Engineer: The site on the transcriptional regulator NsrR mixes nonpolar side chains with arginines, lysines and a histidine, so a binder must accommodate both grease and positive charge. Ours is a 70-residue minibinder.

Target: MKLSSFSDYSLRVLIYLGLQPDRLATVGEITAAFDLSRGHLMKVVHQLGKAGYLETVRGKGGGIRLGRTPEDIVLGQVIRHTEGRIELVECFSGESHCRIQPACRLRAILAEALGAMFRVLDAYTLADLLRQPESLESIIGLSAAVPLVPEGRAG

Starting binder: MSFEAFRAFYERLRRKLEARGLEDAADFLDFVFDEYEEEAEEEGEISDEDFEEFVDILIDTDPEFADVIQ

Here is the predicted structure of the unmutated complex.
Amino acid sequence: MKLSSFSDYSLRVLIYLGLQPDRLATVGEITAAFDLSRGHLMKVVHQLGKAGYLETVRGKGGGIRLGRTPEDIVLGQVIRHTEGRIELVECFSGESHCRIQPACRLRAILAEALGAMFRVLDAYTLADLLRQPESLESIIGLSAAVPLVPEGRAG
Amino acid sequence: MSFEAFRAFYERLRRKLEARGLEDAADFLDFVFDEYEEEAEEEGEISDEDFEEFVDILIDTDPEFADVIQ
């Protein structure tokens, strides 16, 4: 089971914008950051813009930013938007050639599993993705406290 | 194509989208045009490759563009 490339790119773009909330990001910098085609990125921007997850600003000095705070961007809702209809198996999407049509137990179990997946995803926001676990905070904090190259000393 | 022809194509397409009430598509067209406009204006033209990419982005994103571009 695998999310679409569109969902993957959409989540990456949202994370990128969330890490830099105080500025507009250009199409060029995002395509370079993720090795995305310009066309794929613009499609992502269009769809997420329609849903209000991001905004575009036209003109010189324009770009892309989040349209909501990270705390208001629920992962399950984003994935529902970007995936649209989700069916775990094609043969149980209402086709009459299922083995036991009236009470297909397998379909019911898979629907329950899909529901459980979204119950988890609905519990998390973009803000949760942007936070680091305590162990990673320790590692990153150590790296940030000891600069690898002294600034200004060589000047 | 010349920059004037490129801009005229954009303006015709935008008017068609507006006439159909397709505001989201018109906004997307503006966003895509802005990405290509500065370089095309500076050079006085858009390359065949860049124009093809411009059109492909529109059509791939929303089928309304395929209907309107024809």

How do they meet?

Analyst: Every structure and binding outcome here is computed rather than measured. The binder uses its second and third helices. Its Phe31 sits on a mostly nonpolar patch around target Met42, while its Asp30 and Asp34 pair with target Arg58. Each mutant is compared with the baseline, the best design so far.

Engineer: Does the binder gain or lose affinity with Val32→Leu?

Analyst: Neither, by prediction, so valine stays. Both side chains touch target Met42 from helix 2. A few contacts change elsewhere, including a new salt bridge from binder Asp62 to target Lys50, without a net benefit.

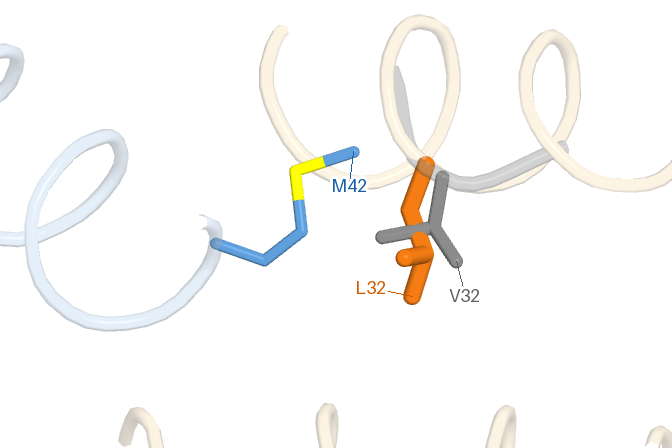
Val32→Leu beside target Met42, with the old side chain gray, the new one orange and target residues blue. Only one of the repeated predictions is pictured each time, with dashes for its possible hydrogen bonds; the text follows the consensus of the predictions, so the two can differ.

Engineer: Verdict on Phe31→Tyr?

Analyst: Detrimental to predicted binding. Phenylalanine, on helix 2, nestles among target Val27, Met42, Val45, Thr56 and Ile64, whereas the mutant cannot be placed reliably. The added hydroxyl may be costly to bury in such nonpolar surroundings.

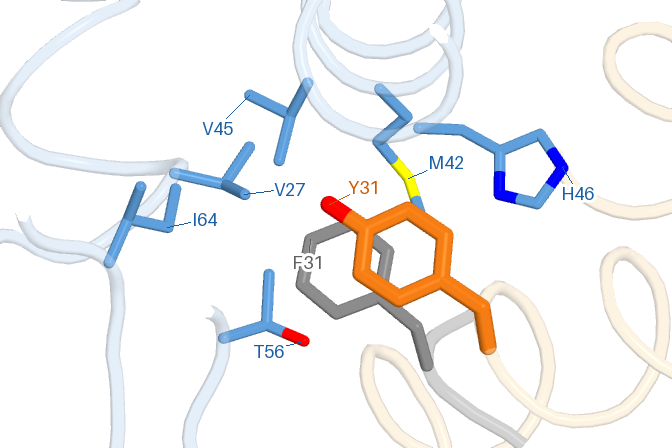
Phe31→Tyr among target Val27, Met42, Val45, His46, Thr56 and Ile64.

Engineer: Suppose someone swaps in Tyr36→Phe. Is that an upgrade?

Analyst: Yes, a predicted upgrade, and it joins the baseline. Either ring lies against target Arg38 from helix 2, but the neighboring binder Glu35 now forms a salt bridge with that arginine. Removing the hydroxyl may let the charges approach more comfortably.

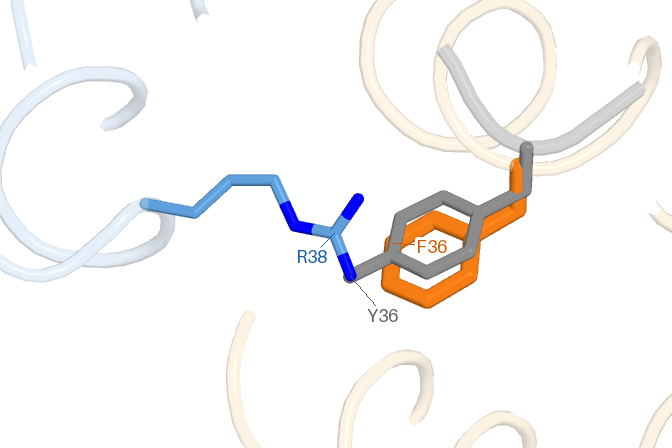
Tyr36→Phe beside target Arg38.

Engineer: Say whether Phe28→Ile with Asp30→Ile raises binding.

Analyst: It doesn't; modelled binding falls sharply. In the baseline's helix 2, Phe28 touches target Met42 and His46, and Asp30 pairs with target Arg58. The mutant has no dependable docking arrangement. Isoleucine cannot supply that charge, and its branching near the backbone may strain the helix, but neither replacement can be singled out.

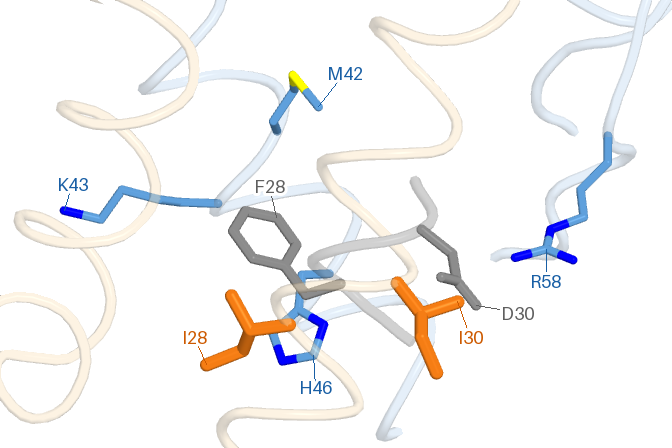
Phe28→Ile and Asp30→Ile with target Met42, Lys43, His46 and Arg58.

Engineer: Does Phe31→Leu with Glu42→Arg gain or lose affinity?

Analyst: Predicted affinity is about level, and neither is kept. Leucine retains target Met42 and Val45, loses Val27 and Thr56, and picks up His46, so it seems a passable nonpolar substitute. Binder position 42, farther along helix 2, makes no stable target contact either way.

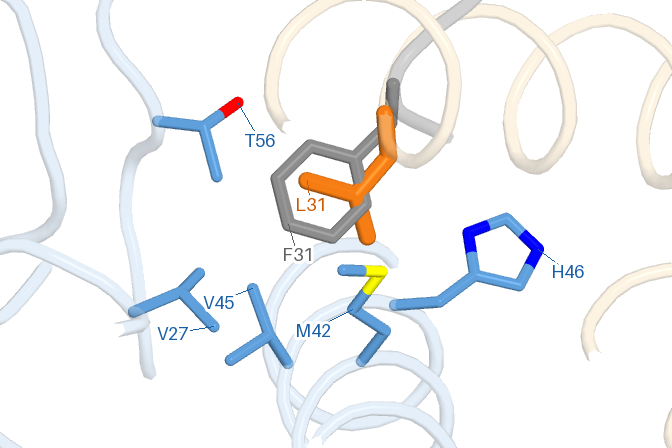
Phe31→Leu among target Val27, Met42, Val45, His46 and Thr56.

Engineer: Verdict on Phe31→Val?

Analyst: Strongly detrimental, in the prediction. The ring spans target Val27, Met42, Val45 and Thr56, while with valine the binder's placement becomes uncertain. Valine is probably too short to fill a patch that leucine can still reach.

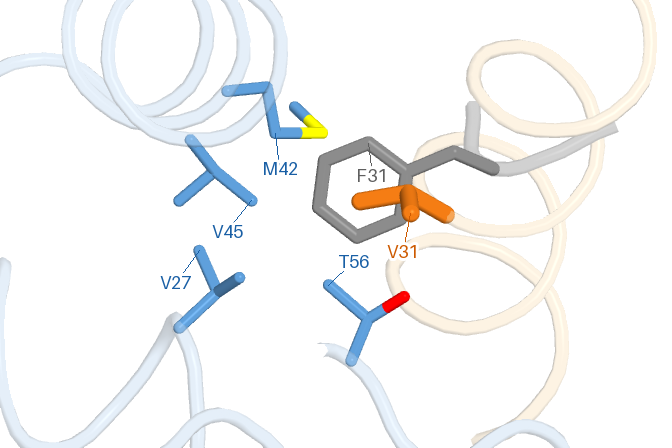
Phe31→Val among target Val27, Met42, Val45 and Thr56.

Engineer: Would Phe28→Leu with Glu38→Arg be an upgrade for the binder?

Analyst: Yes, computed binding improves, and both enter the baseline. Leu28 keeps the contact with target His46 but gives up Met42. The binder's own position 38, also in helix 2, has no lasting target contact before or after. These contacts don't explain the gain, and the credit cannot be divided.

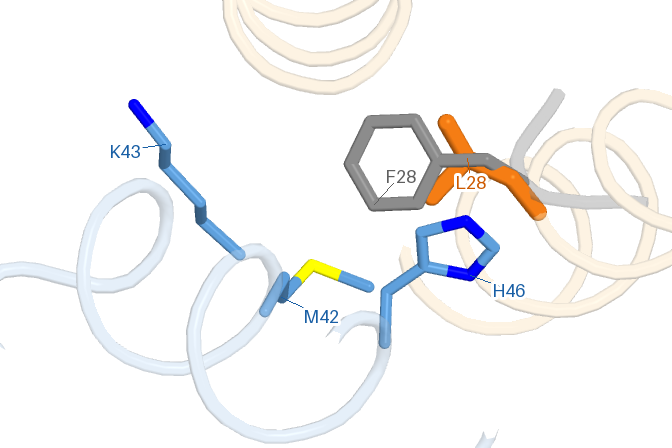
Phe28→Leu near target Met42, Lys43 and His46.

Engineer: Say whether Leu28→Gln with Phe31→Trp raises binding.

Analyst: It doesn't; predicted binding is far weaker. Glutamine still touches target His46, and tryptophan meets the same patch as phenylalanine, but the binder shifts on the target. The larger ring may displace it, or the polar glutamine may pack poorly. Having the same neighbors need not mean having the same fit.

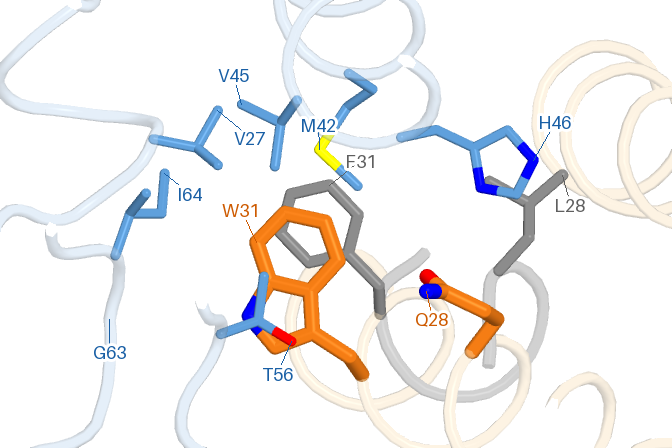
Leu28→Gln and Phe31→Trp with target residues including Val27, Met42, Val45 and His46.

Engineer: Is affinity gained or lost with Leu28→Phe and Glu35→Asp?

Analyst: Lost, according to the model. Phe28 regains target Met42 alongside His46. At position 35 in helix 2, aspartate keeps target Val27, Met42 and the salt bridge to Arg38, but no longer rests against that arginine. Shorter reach may be the cost, though this pair doesn't isolate it.

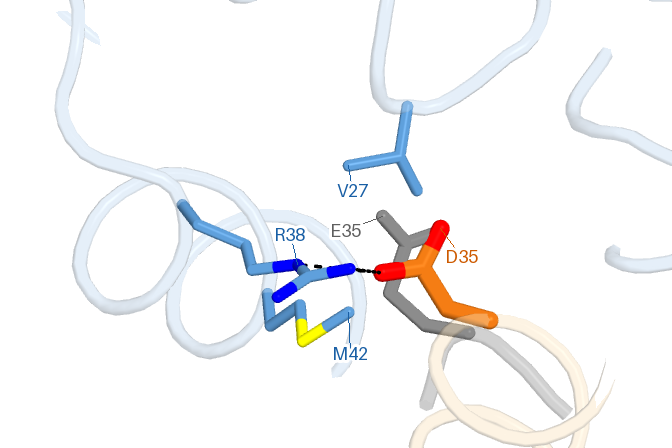
Glu35→Asp beside target Val27, Arg38 and Met42.

Engineer: Verdict on Asp34→Trp with Phe36→Asp?

Analyst: Severely detrimental to expected binding. In the baseline, these helix 2 residues supply a salt bridge to target Arg58 and a ring against target Arg38. The mutant yields no trustworthy pose. Losing either could matter, and an acid at position 36 evidently doesn't rescue the pair.

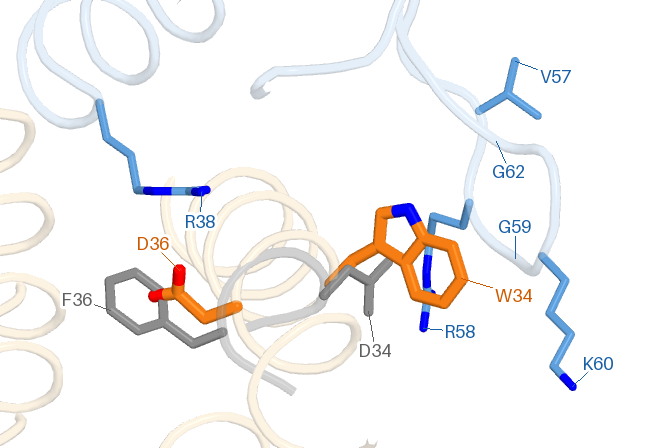
Asp34→Trp and Phe36→Asp with target residues including Arg38, Arg58 and Gly59.

Engineer: Suppose Glu53→Asp goes in. An upgrade?

Analyst: No, a predicted downgrade. Glu53 reaches from helix 3 to form a salt bridge with target Arg38, while aspartate makes no consistent target contact. The charge is the same, but one methylene less appears to leave it out of range.

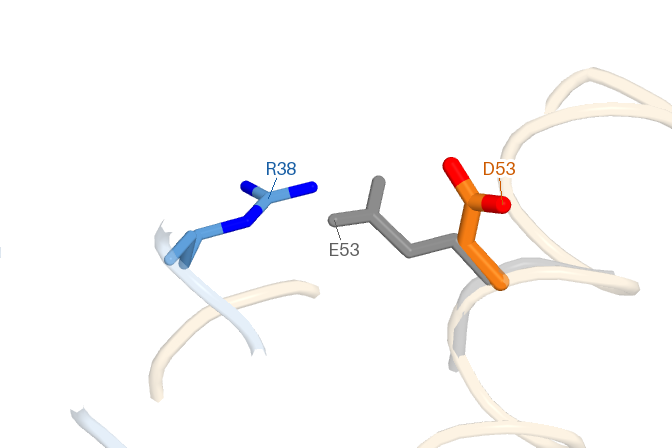
Glu53→Asp near target Arg38.

Engineer: Say whether Thr61→Trp raises binding.

Analyst: It doesn't; it greatly lowers modelled binding. Threonine in helix 3 touches target Lys43 and His46, and tryptophan adds Met42. Some contacts appear elsewhere, but binder Asp24, Leu28 and Asp30 lose their packing against target Lys50, His46 and Arg58, respectively. The bulky ring may disturb how helix 2 sits.

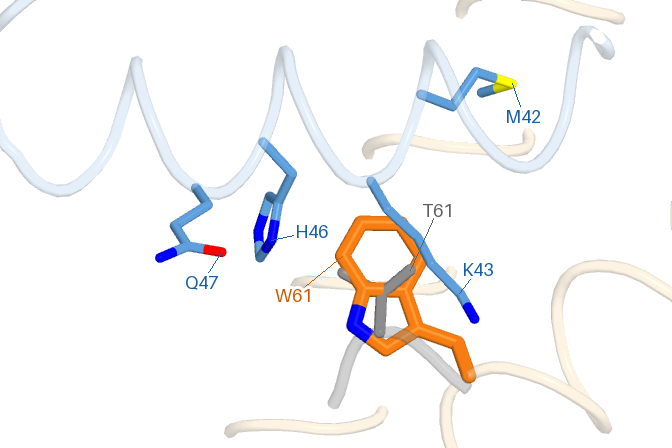
Thr61→Trp among target Met42, Lys43, His46 and Gln47.

Engineer: Does Glu35→Gln with Asp50→Glu gain or lose affinity?

Analyst: It loses predicted affinity. Neutral Gln35 keeps target Val27 and Met42 but loses both packing and charge pairing with target Arg38. Binder position 50, in helix 3, goes from grazing that arginine to forming a salt bridge. The new bridge apparently doesn't make up for the old one, though the two effects aren't separated.

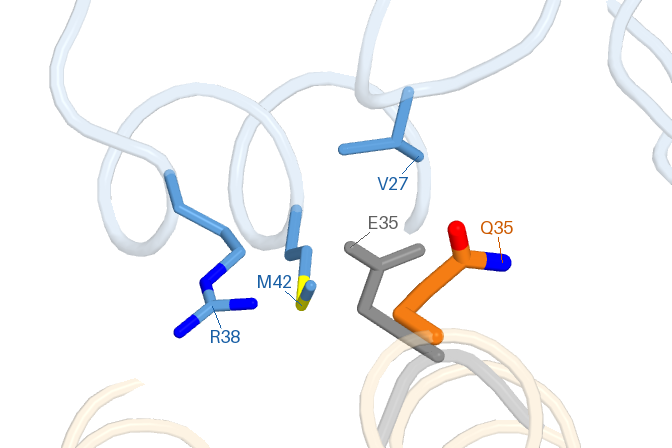
Glu35→Gln beside target Val27, Arg38 and Met42.

Engineer: Verdict on Leu28→Ser?

Analyst: Heavily detrimental, as computed. Serine touches target His46, as leucine does, and even adds a hydrogen bond to it. Leucine's larger nonpolar surface and stronger preference for helices are probably worth more than that bond.

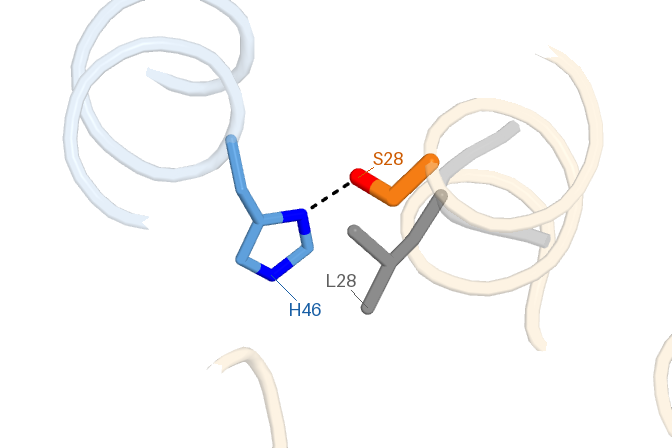
Leu28→Ser beside target His46.

Engineer: Would Glu35→Asp on its own be an upgrade?

Analyst: No, a large predicted downgrade. Again the salt bridge to target Arg38 survives while the packing against it disappears, which suggests that length matters. Binder Ile57 now touches that arginine, and binder Arg14 comes near target Arg58, a possible repulsion. The contacts don't establish why the loss is milder when Phe28 is present.

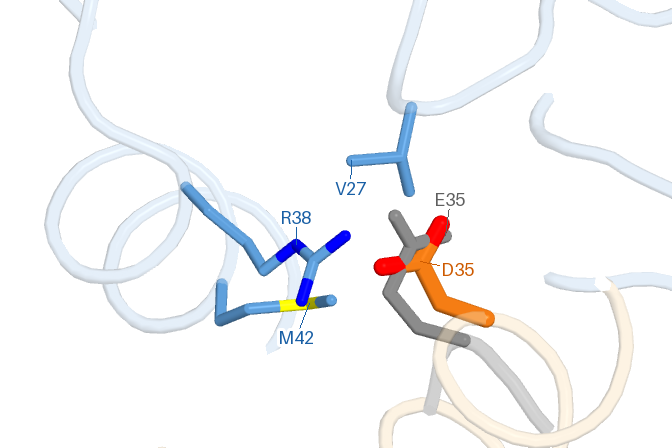
Glu35→Asp with target Val27, Arg38 and Met42.

Engineer: Say whether Asp62→Glu raises binding.

Analyst: It does in the prediction, and Glu62 joins the baseline. Aspartate, in the loop after helix 3, has no persistent target contact. Glutamate lies against target His46, hydrogen bonds to it and forms a salt bridge with target Lys50. The extra methylene seems to bring both within reach.

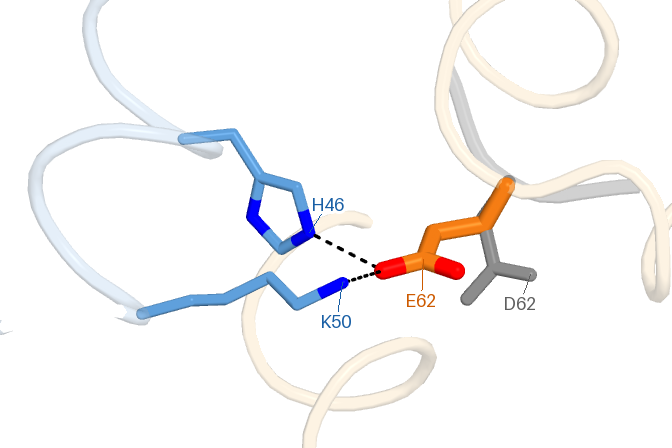
Asp62→Glu near target His46 and Lys50.

Engineer: Is affinity gained or lost with Ile59→Leu and Glu62→Asp?

Analyst: Lost, by prediction, so the baseline stands. Position 59 in helix 3 doesn't steadily engage the target with either residue, while Asp62 gives up target His46 and Lys50. That reverses the previous gain and is the likelier cause, although leucine may contribute.

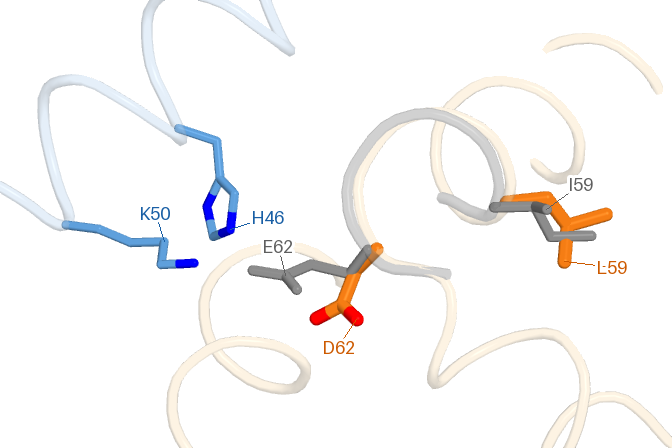
Ile59→Leu and Glu62→Asp with target His46 and Lys50.

Engineer: Which design comes out best overall?

Analyst: The one carrying Phe28→Leu, Tyr36→Phe, Glu38→Arg and Asp62→Glu. Its predicted binding is far better than the starting binder's, and its interface is modelled with confidence.

Final binder: MSFEAFRAFYERLRRKLEARGLEDAADLLDFVFDEFEREAEEEGEISDEDFEEFVDILIDTEPEFADVIQ

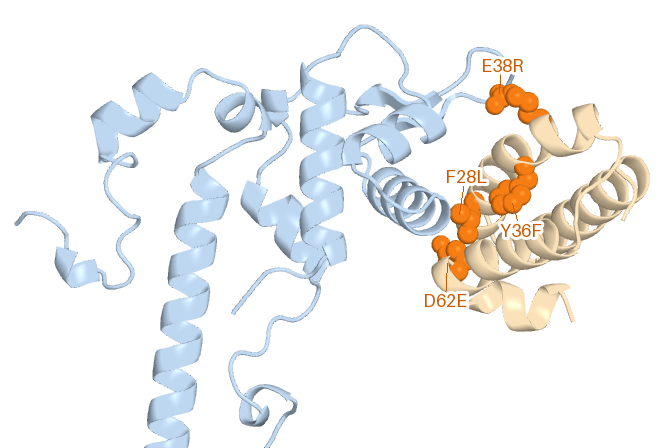
The final complex, with the target pale blue, the binder pale orange and side chains that differ from the start as orange spheres.

Engineer: What does this target want from a binder?

Analyst: The predictions favor a closely fitted nonpolar center. At binder position 31, phenylalanine covers target Val27, Met42, Val45 and Thr56, and leucine appears tolerable. Binder Val32 and Ile57 also meet Met42. Position 28 suits leucine against target His46, and position 36 prefers phenylalanine to tyrosine against target Arg38.

Around that center, they favor acids that reach the target's positive charges: binder Asp30 and Asp34 for Arg58, Glu53 for Arg38, Asp60 for Lys43, and Glu62 for Lys50. Glutamate beats aspartate at positions 35, 53 and 62, although in the final model Glu35 touches target Val27 and Met42 without its earlier salt bridge.

They disfavor shortening those glutamates, putting valine or tyrosine at 31, serine at 28, or tryptophan in place of the compact Thr61. Mutants that remove an acid facing target Arg58 or put tryptophan at 31 also fare badly, though each carries a second replacement.